# Designing a minibinder against a Pseudomonas putative quinol monooxygenase

The target was a putative quinol monooxygenase from Pseudomonas.

Target sequence: MFIEGVSTIHIQAAPDHHYELGVRLENIIEDFGAHPDCASYFVSRCTIDLDVWVVSSHWTTYAAMERHFTDPSLGRFMDLLASRAVRRIEFNSFFNKHSGHAVSLIGREAL

Starting binder sequence: NSGPGRLTLEIPPGIKNKKDVYKLVLKEIKKVEKEMEKVDDEVKEVLKIIKDILKAMATYLKNNL

Predicted structure:
């Protein structure tokens, strides 16, 4: 399977809300992984800093990842800020420059 | 090597509801727009992606106030 895009969302729980954050994150992303170009979409908890959660996703096309992260449904994460369940949300996205067979399509970086 | 696109939102003192978060997002959009005026075309394209993400958040909040 070839991956063009990788996203991580780092979420730092507020002190009084850490018990239910995992369930809320699973509910927020419930239908996000159904996208045909989404290879994975899941919630993880940091093994060392238990206040930190990460939502990871892997995309076979960068364009699909970009459309997803610019869709209003992504704003469901803002409900966490509005309810004060989290102190910080950090969105990160990565383009996979050296991915296998898509390198020829993405190899424009060498131009 | 791809560099990360990064957008960080932290809750400031006094945020109480979705309306306050909406105002925060609008303020962040204005900051990005000002920064776009000061940078070359390559950096501007990265900031445009960040701006579009913030606009999506704003649209959600506006529709769910």
């Amino acid at each position: 399977m070839f991956i063009e895009g990788v996203s991580t969302i780092h979420i730092q729980a507020a002190p009084d809300h850490h018990y239910e954050l995992g369930v809320r994150l699973e509910n927020i992303i419930e239908d996000f992984g159904a996208h045909p170009d989404c290879a994975s979409y899941f919630v993880s908890r940091c093994t060392i800093d238990l206040d930190v959660w990460v939502v990871s996703s892997h995309w076979t096309t960068y364009a699909a990842m970009e459309r997803h992260f610019t869709d209003p449904s992504l704003g469901r994460f803002m409900d966490l800020l509005a309810s004060r369940a989290v102190r910080r949300i950090e969105f990160n996205s990565f383009f996979n420059k050296h991915s296998g067979h898509a390198v020829s399509l993405i190899g424009r970086e060498a131009l | 090597n791809s560099g990360p696109g990064r957008l960080t939102l932290e809750i400031p003192p006094g945020i109480k509801n979705k309306k306050d978060v909406y105002k925060l997002v609008l303020k962040e959009i204005k900051k990005v727009e000002k920064e776009m005026e000061k940078v070359d075309d390559e950096v501007k394209e990265v900031l445009k992606i960040i701006k579009d993400i913030l606009k999506a958040m704003a649209t959600y909040l506006k529709n769910n106030l």

Every structure and binding outcome described here was computed, and none was measured in an experiment.

## The paired strands and the neighboring helices

The first variant, S2N/I11G/M57S, made predicted binding much stronger. The binder's Ile11, in the loop after its strand, had rested against the target's Leu81, Arg84 and Arg87; glycine kept only the backbone hydrogen bond to Arg87. Asn2 let go of target Phe95, and Ser57, in the binder's second helix, touched target Met78 but no longer Phe91. Meanwhile, binder Pro12, Ile49 and Ile53 gained contacts with target Arg84, Tyr62 and Phe91, respectively. Smaller side chains may have let their neighbors settle in, though no single substitution could be credited. This variant became the reference, the design on which further changes were made.

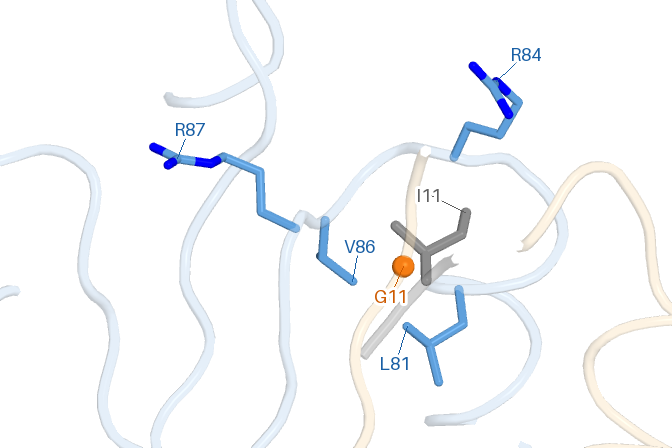
I11G beside target Leu81, Arg84 and Arg87, with the old side chain in gray, the new one in orange and the target's residues in blue. These views use one predicted model apiece and draw its polar contacts as dashes; the text follows the consensus of the predictions, so the two can differ.

With N2T/L9F, predicted binding was much weaker than for the reference. Neither residue at binder position 2 held on to the target. On the binder's strand, Leu9 had nestled against target Met78 and Leu81 while its backbone paired with Ile89. Phenylalanine kept all of this and also reached target Phe91, so lost contacts did not explain the result. The rigid ring may have been too bulky for the site.

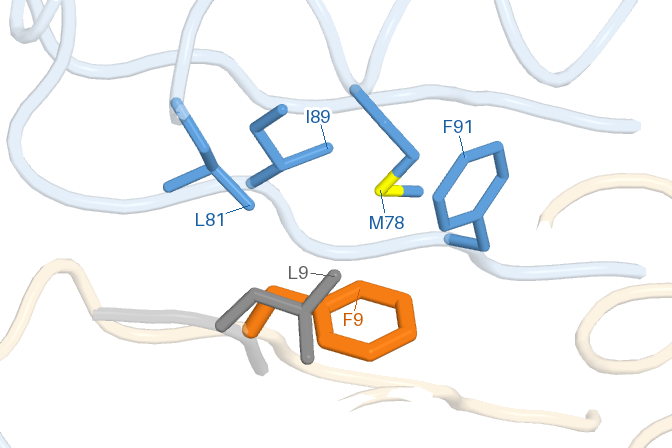
L9F among target Met78, Leu81, Ile89 and Phe91.

P4I/I53K also weakened predicted binding sharply. The binder's Ile53 had lain against the rings of target Phe69 and Phe91. Lysine still touched Phe69 and found a hydrogen bond to target Ser93, but left Phe91. Placing a charge in this oily patch probably cost more than binder Ile4 gained from its new backbone bond to target Ser93 and contact with Phe95.

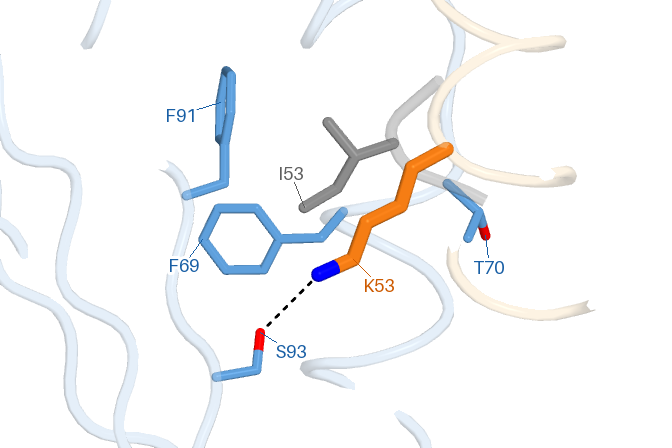
I53K with target Phe69, Thr70, Phe91 and Ser93.

For L9I/Y60F, the prediction was much weaker binding. The binder's Ile9 kept leucine's partners, although it branches closer to the backbone. Binder Tyr60 had stretched over Gly75, Arg76 and Asp79 on a target helix, hydrogen bonding to Asp79. Phenylalanine covered the same surface, plus Pro72, but had no hydroxyl for that bond. The binder also shifted on the target, and either substitution could have been responsible.

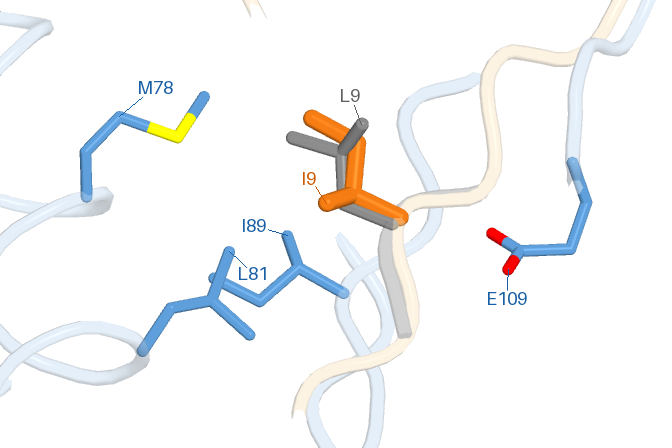
L9I near target Met78, Leu81 and Ile89.

T8Q/E45A/Y60H led to weaker predicted binding. The local changes looked harmless: binder Gln8 gained a hydrogen bond to target Arg88, Ala45 removed a negative charge near target Glu66, and His60 kept tyrosine's contacts, including the bond to target Asp79. Binder Val21 did lose touch with target Met78, but otherwise the contacts offered little explanation.

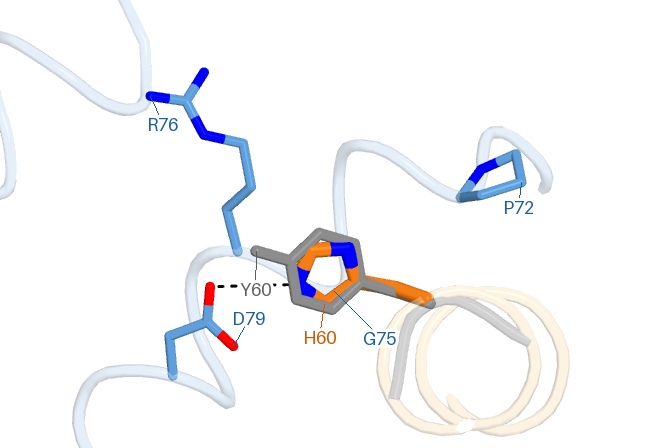
Y60H over target Pro72, Gly75, Arg76 and Asp79.

## Along the target's exposed strand

Predicted binding fell steeply with L7N/I49M. The binder's Leu7 had both leaned on target Phe91 and paired with its backbone, and asparagine did neither. Next door, binder Arg6 stopped resting against target Glu90. Met49 retained isoleucine's partners and added target Met65, so the likelier cause was the small polar residue loosening the binder's strand.

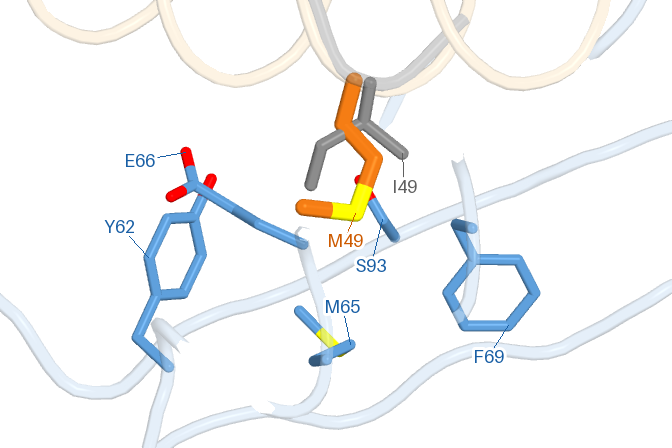
I49M surrounded by target Tyr62, Met65, Glu66, Phe69 and Ser93.

The R6W/V46T variant was predicted to bind much more weakly. Binder Arg6, just ahead of the strand, had formed a salt bridge with target Glu90 and a hydrogen bond with Asn92. Uncharged tryptophan merely lay against Asn92. In the binder's second helix, the more polar Thr46 gave up valine's contact with target Phe95, so both substitutions removed something plausibly useful.

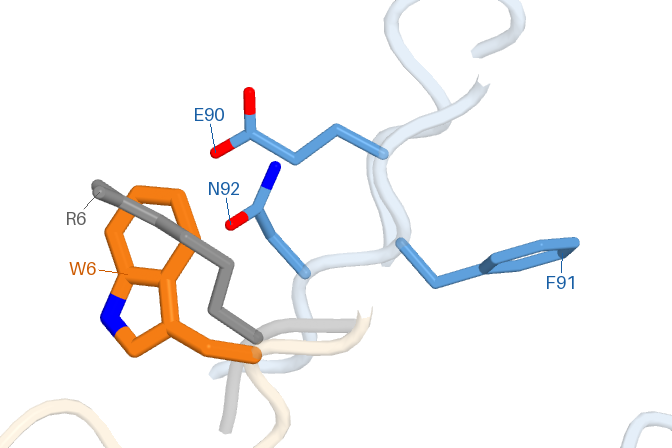
R6W next to target Glu90, Phe91 and Asn92.

L7M/L9E left predicted binding far weaker. The binder could not be placed reliably, so its new contacts were unknown. Its two leucines had covered target Phe91, Met78 and Leu81. Methionine preserves a greasy character, whereas glutamate would bring a charge into that nonpolar surface, making L9E the more likely culprit.

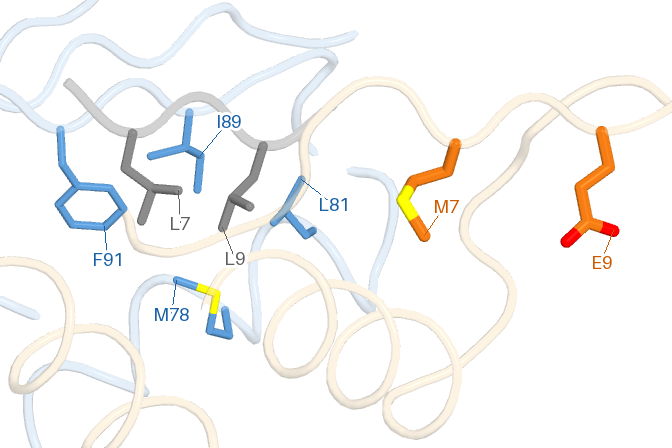
L7M/L9E laid onto the reference's pose, with target Met78, Leu81, Ile89 and Phe91.

## The loop at Arg87 and the helix at Phe69

Combining two substitutions as G11A/D52L gave weaker predicted binding. Binder Ala11 kept the backbone bond to target Arg87 and added side-chain contact there, but neighboring Pro12 came away from target Arg84. Binder Asp52 had touched only target Thr70, while leucine also reached Glu66 and Phe69. Even a methyl group may have disturbed the loop, although this variant could not separate the two effects.

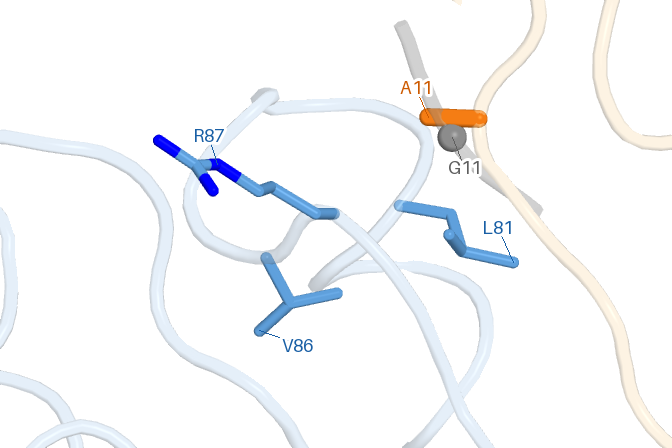
G11A alongside target Leu81, Val86 and Arg87.

Binding was predicted to be much weaker for L9M/D52N. Binder Met9 still met target Met78 and Leu81 and paired with Ile89, and Asn52 still touched target Thr70, so the contacts left the drop unexplained. Together with the earlier changes at position 9, it suggested that leucine's particular shape mattered.

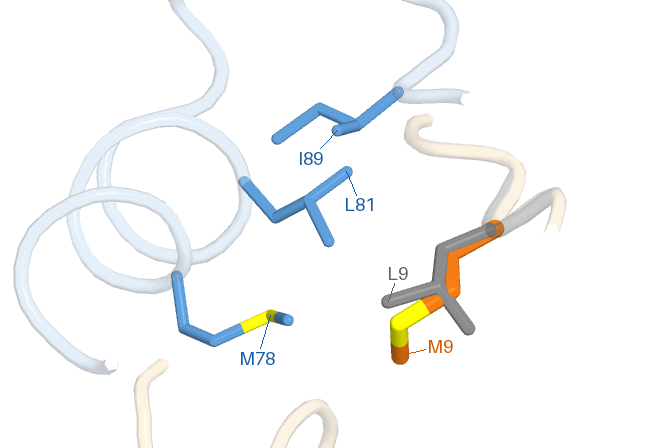
L9M against target Met78, Leu81 and Ile89.

P4E/I53T brought a large loss in predicted binding. Binder Thr53 hydrogen bonded to the backbone of target Phe69, but lacked isoleucine's packing against Phe69 and Phe91. Glu4, in the binder's opening loop, picked up a contact with target Phe94. As with lysine, a polar residue at position 53 seemed a poor match for the aromatic patch, with the caveat that both variants also replaced Pro4.

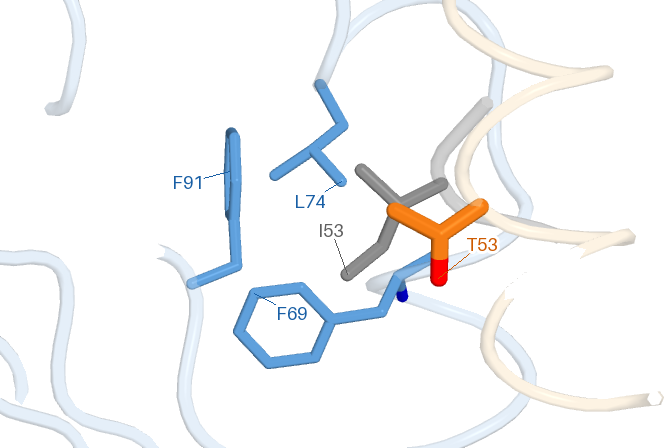
I53T facing target Phe69, Leu74 and Phe91.

R6Y/G11K likewise made predicted binding much weaker. Binder Lys11 added hydrogen bonds to the backbone of target Leu81 and Ser83 and lay along Leu81 and Arg87, but binder Pro12 and Lys18 lost their contacts with target Arg84 and Ala82. Tyr6, like tryptophan before it, touched target Asn92 and forfeited the Glu90 salt bridge. The missing charge pair, a crowded loop or both may have outweighed the new bonds.

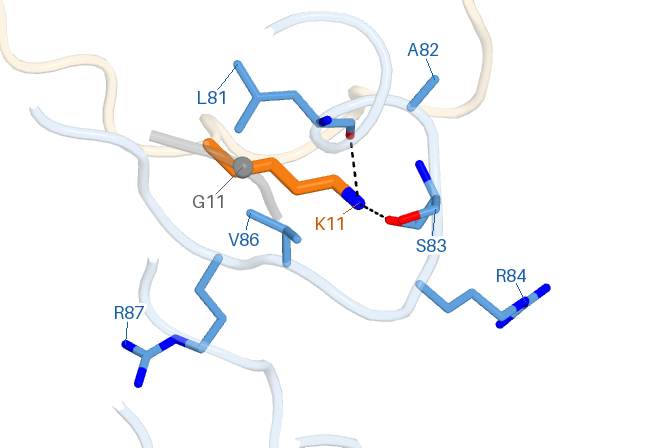
G11K with target Leu81, Ala82, Ser83, Arg84 and Arg87.

With G5N/G11Q/Y60N, predicted binding dropped far below that of the reference. No dependable arrangement of the complex emerged, so any explanation was tentative. The binder lost two loop glycines, which can adopt backbone angles that most residues find difficult. Asparagine was also probably too short to replace the Tyr60 ring across target Gly75, Arg76 and Asp79.

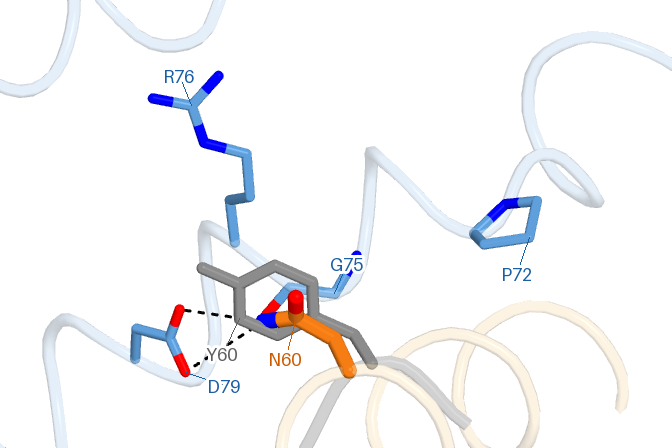
Y60N near target Pro72, Gly75, Arg76 and Asp79.

Much weaker predicted binding also followed L7V/G11W/E45H. Binder Val7 preserved leucine's interactions with target Phe91, His45 reached target Tyr62, and Trp11 spread over target Ala14, Arg84 and Arg87. However, the binder moved on the target, and its Pro12 again parted from Arg84. That contact had also been absent with isoleucine, alanine and lysine at position 11, suggesting that glycine let this loop sit differently.

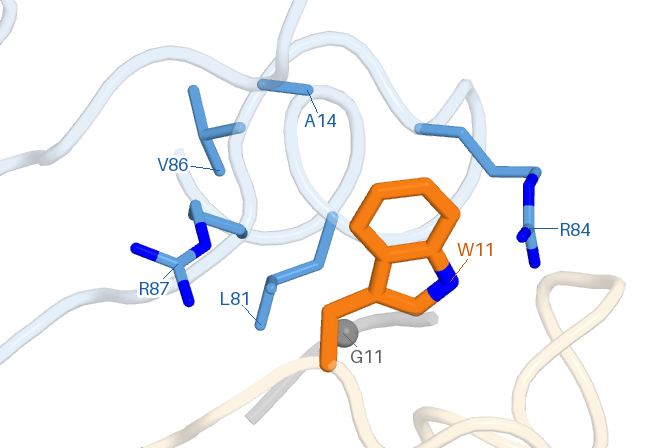
G11W among target Ala14, Leu81, Arg84 and Arg87.

## The face of the binder's second helix

I49P/D52L strengthened predicted binding. Binder Ile49 had touched target Tyr62, Glu66, Phe69 and Ser93, of which proline kept only Phe69. Leu52 extended from target Thr70 to Glu66 and Phe69, and binder Lys48 formed a new salt bridge with Glu66. Removing aspartate's negative charge near that glutamate may have helped. Since D52L had also appeared with G11A in a variant predicted to bind more weakly, the accompanying substitution evidently mattered. I49P and D52L were both carried into the new reference.

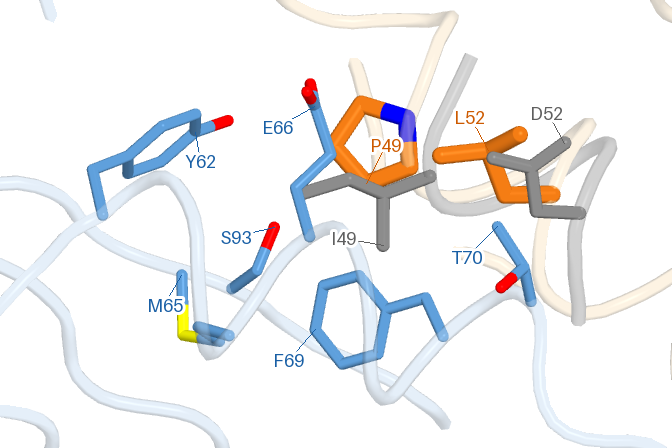
I49P/D52L opposite target Tyr62, Glu66, Phe69, Thr70 and Ser93.

On that background, P12T/S57L made predicted binding stronger again. Binder Ser57 had reached only target Met78, whereas leucine also met Leu74 and Phe91. Thr12 only grazed target Arg84, and Leu52 slipped off target Phe69, so better filling of the hydrophobic patch at position 57 was the likeliest source of the gain. Close contact between binder position 12 and Arg84 was apparently dispensable. This variant became the reference.

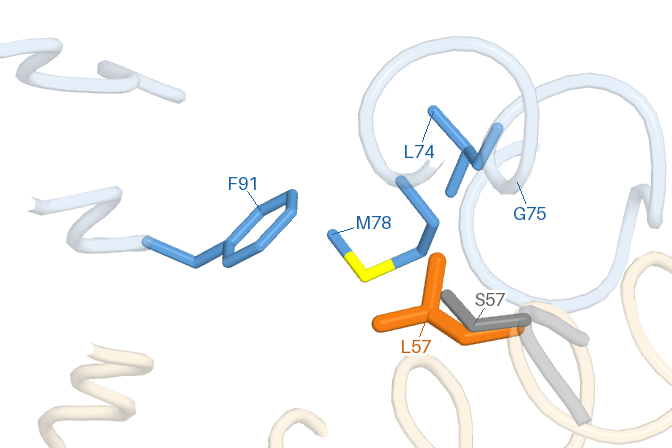
S57L beside target Leu74, Gly75, Met78 and Phe91.

K18A/N64K left predicted binding about the same. Shortening Lys18, in the binder's first helix, removed most of its contact with target Ala82. Binder Asn64 had had no stable partner, and lysine there formed a salt bridge with target Asp79. The effects may have cancelled, or both may have been small, and the reference was kept.

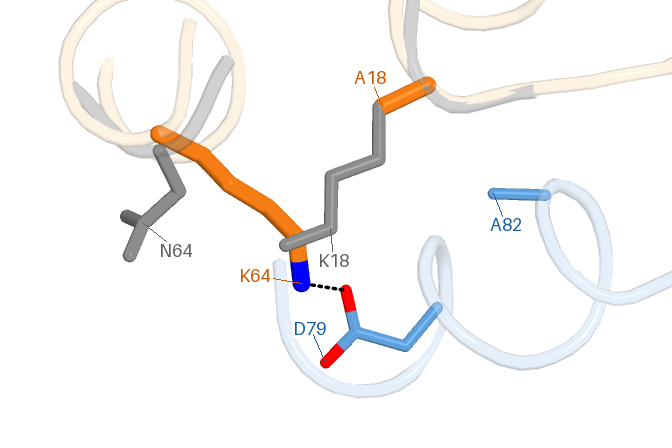
K18A/N64K with target Asp79 and Ala82.

For L7I/Y60E, predicted binding was much weaker. Binder Ile7 maintained leucine's interactions with target Phe91. Glu60, however, touched only target Pro72, abandoning Gly75, Arg76 and the hydrogen bond to Asp79, whose negative charge probably repelled it. The salt bridge from binder Lys48 to target Glu66 disappeared too, as did the contacts of binder Lys18 and Thr59 with target Ala82 and Pro72.

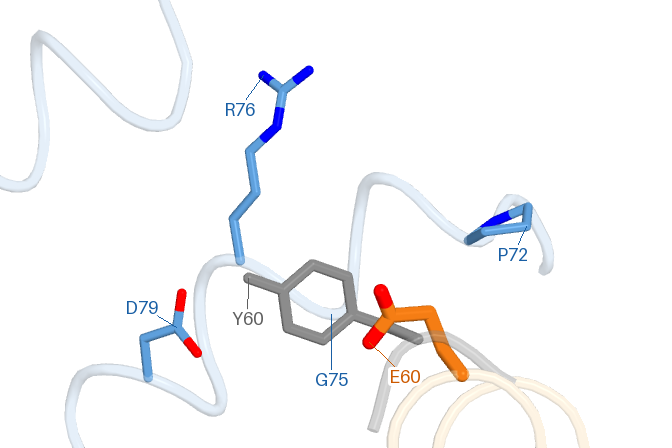
Y60E over target Pro72, Gly75, Arg76 and Asp79.

## The whole interface

The best design overall was the reference established by P12T/S57L. It differed from the start by S2N/I11G/P12T/I49P/D52L/M57L, and had much stronger predicted binding and a confidently modelled interface.

Final binder sequence: NNGPGRLTLEGTPGIKNKKDVYKLVLKEIKKVEKEMEKVDDEVKEVLKPIKLILKALATYLKNNL

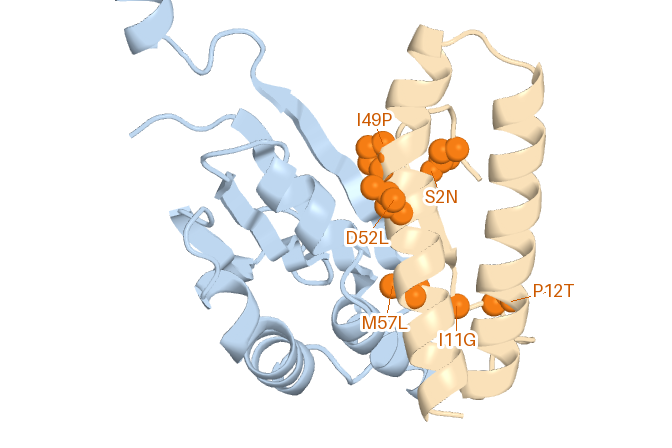
The final complex, with the target in pale blue, the binder in pale orange and the side chains that differ from the start as orange spheres.

Because substitutions always came in groups, the preferences at individual positions remain inferences. The predictions favored a binder strand paired with the backbone of target Ile89 and Phe91, with binder Leu7 and Leu9 covering target Phe91, Met78 and Leu81. On either side of that strand, they favored a positively charged Arg6 opposite target Glu90 and a glycine at position 11 beside target Arg87.

Along the binder's second helix, the predictions favored nonpolar Ile53 and Leu57 over the target's Phe69, Leu74, Met78 and Phe91. Toward one end they preferred Pro49 together with Leu52, with Lys48 bridging to target Glu66. Toward the other they preferred Tyr60, which offered both a broad ring for the target's helix and a hydrogen bond to Asp79.

They disfavored variants with polar or charged residues at binder positions 7, 9 and 53, aromatic rings in place of Arg6, side chains at position 11, or replacements for Tyr60. Even conservative swaps of the strand leucines appeared only in variants with much weaker predicted binding. Extra contacts alone were a poor guide: what the predictions favored on this target was well-fitted hydrophobic side chains at the center, with matching polar partners around them.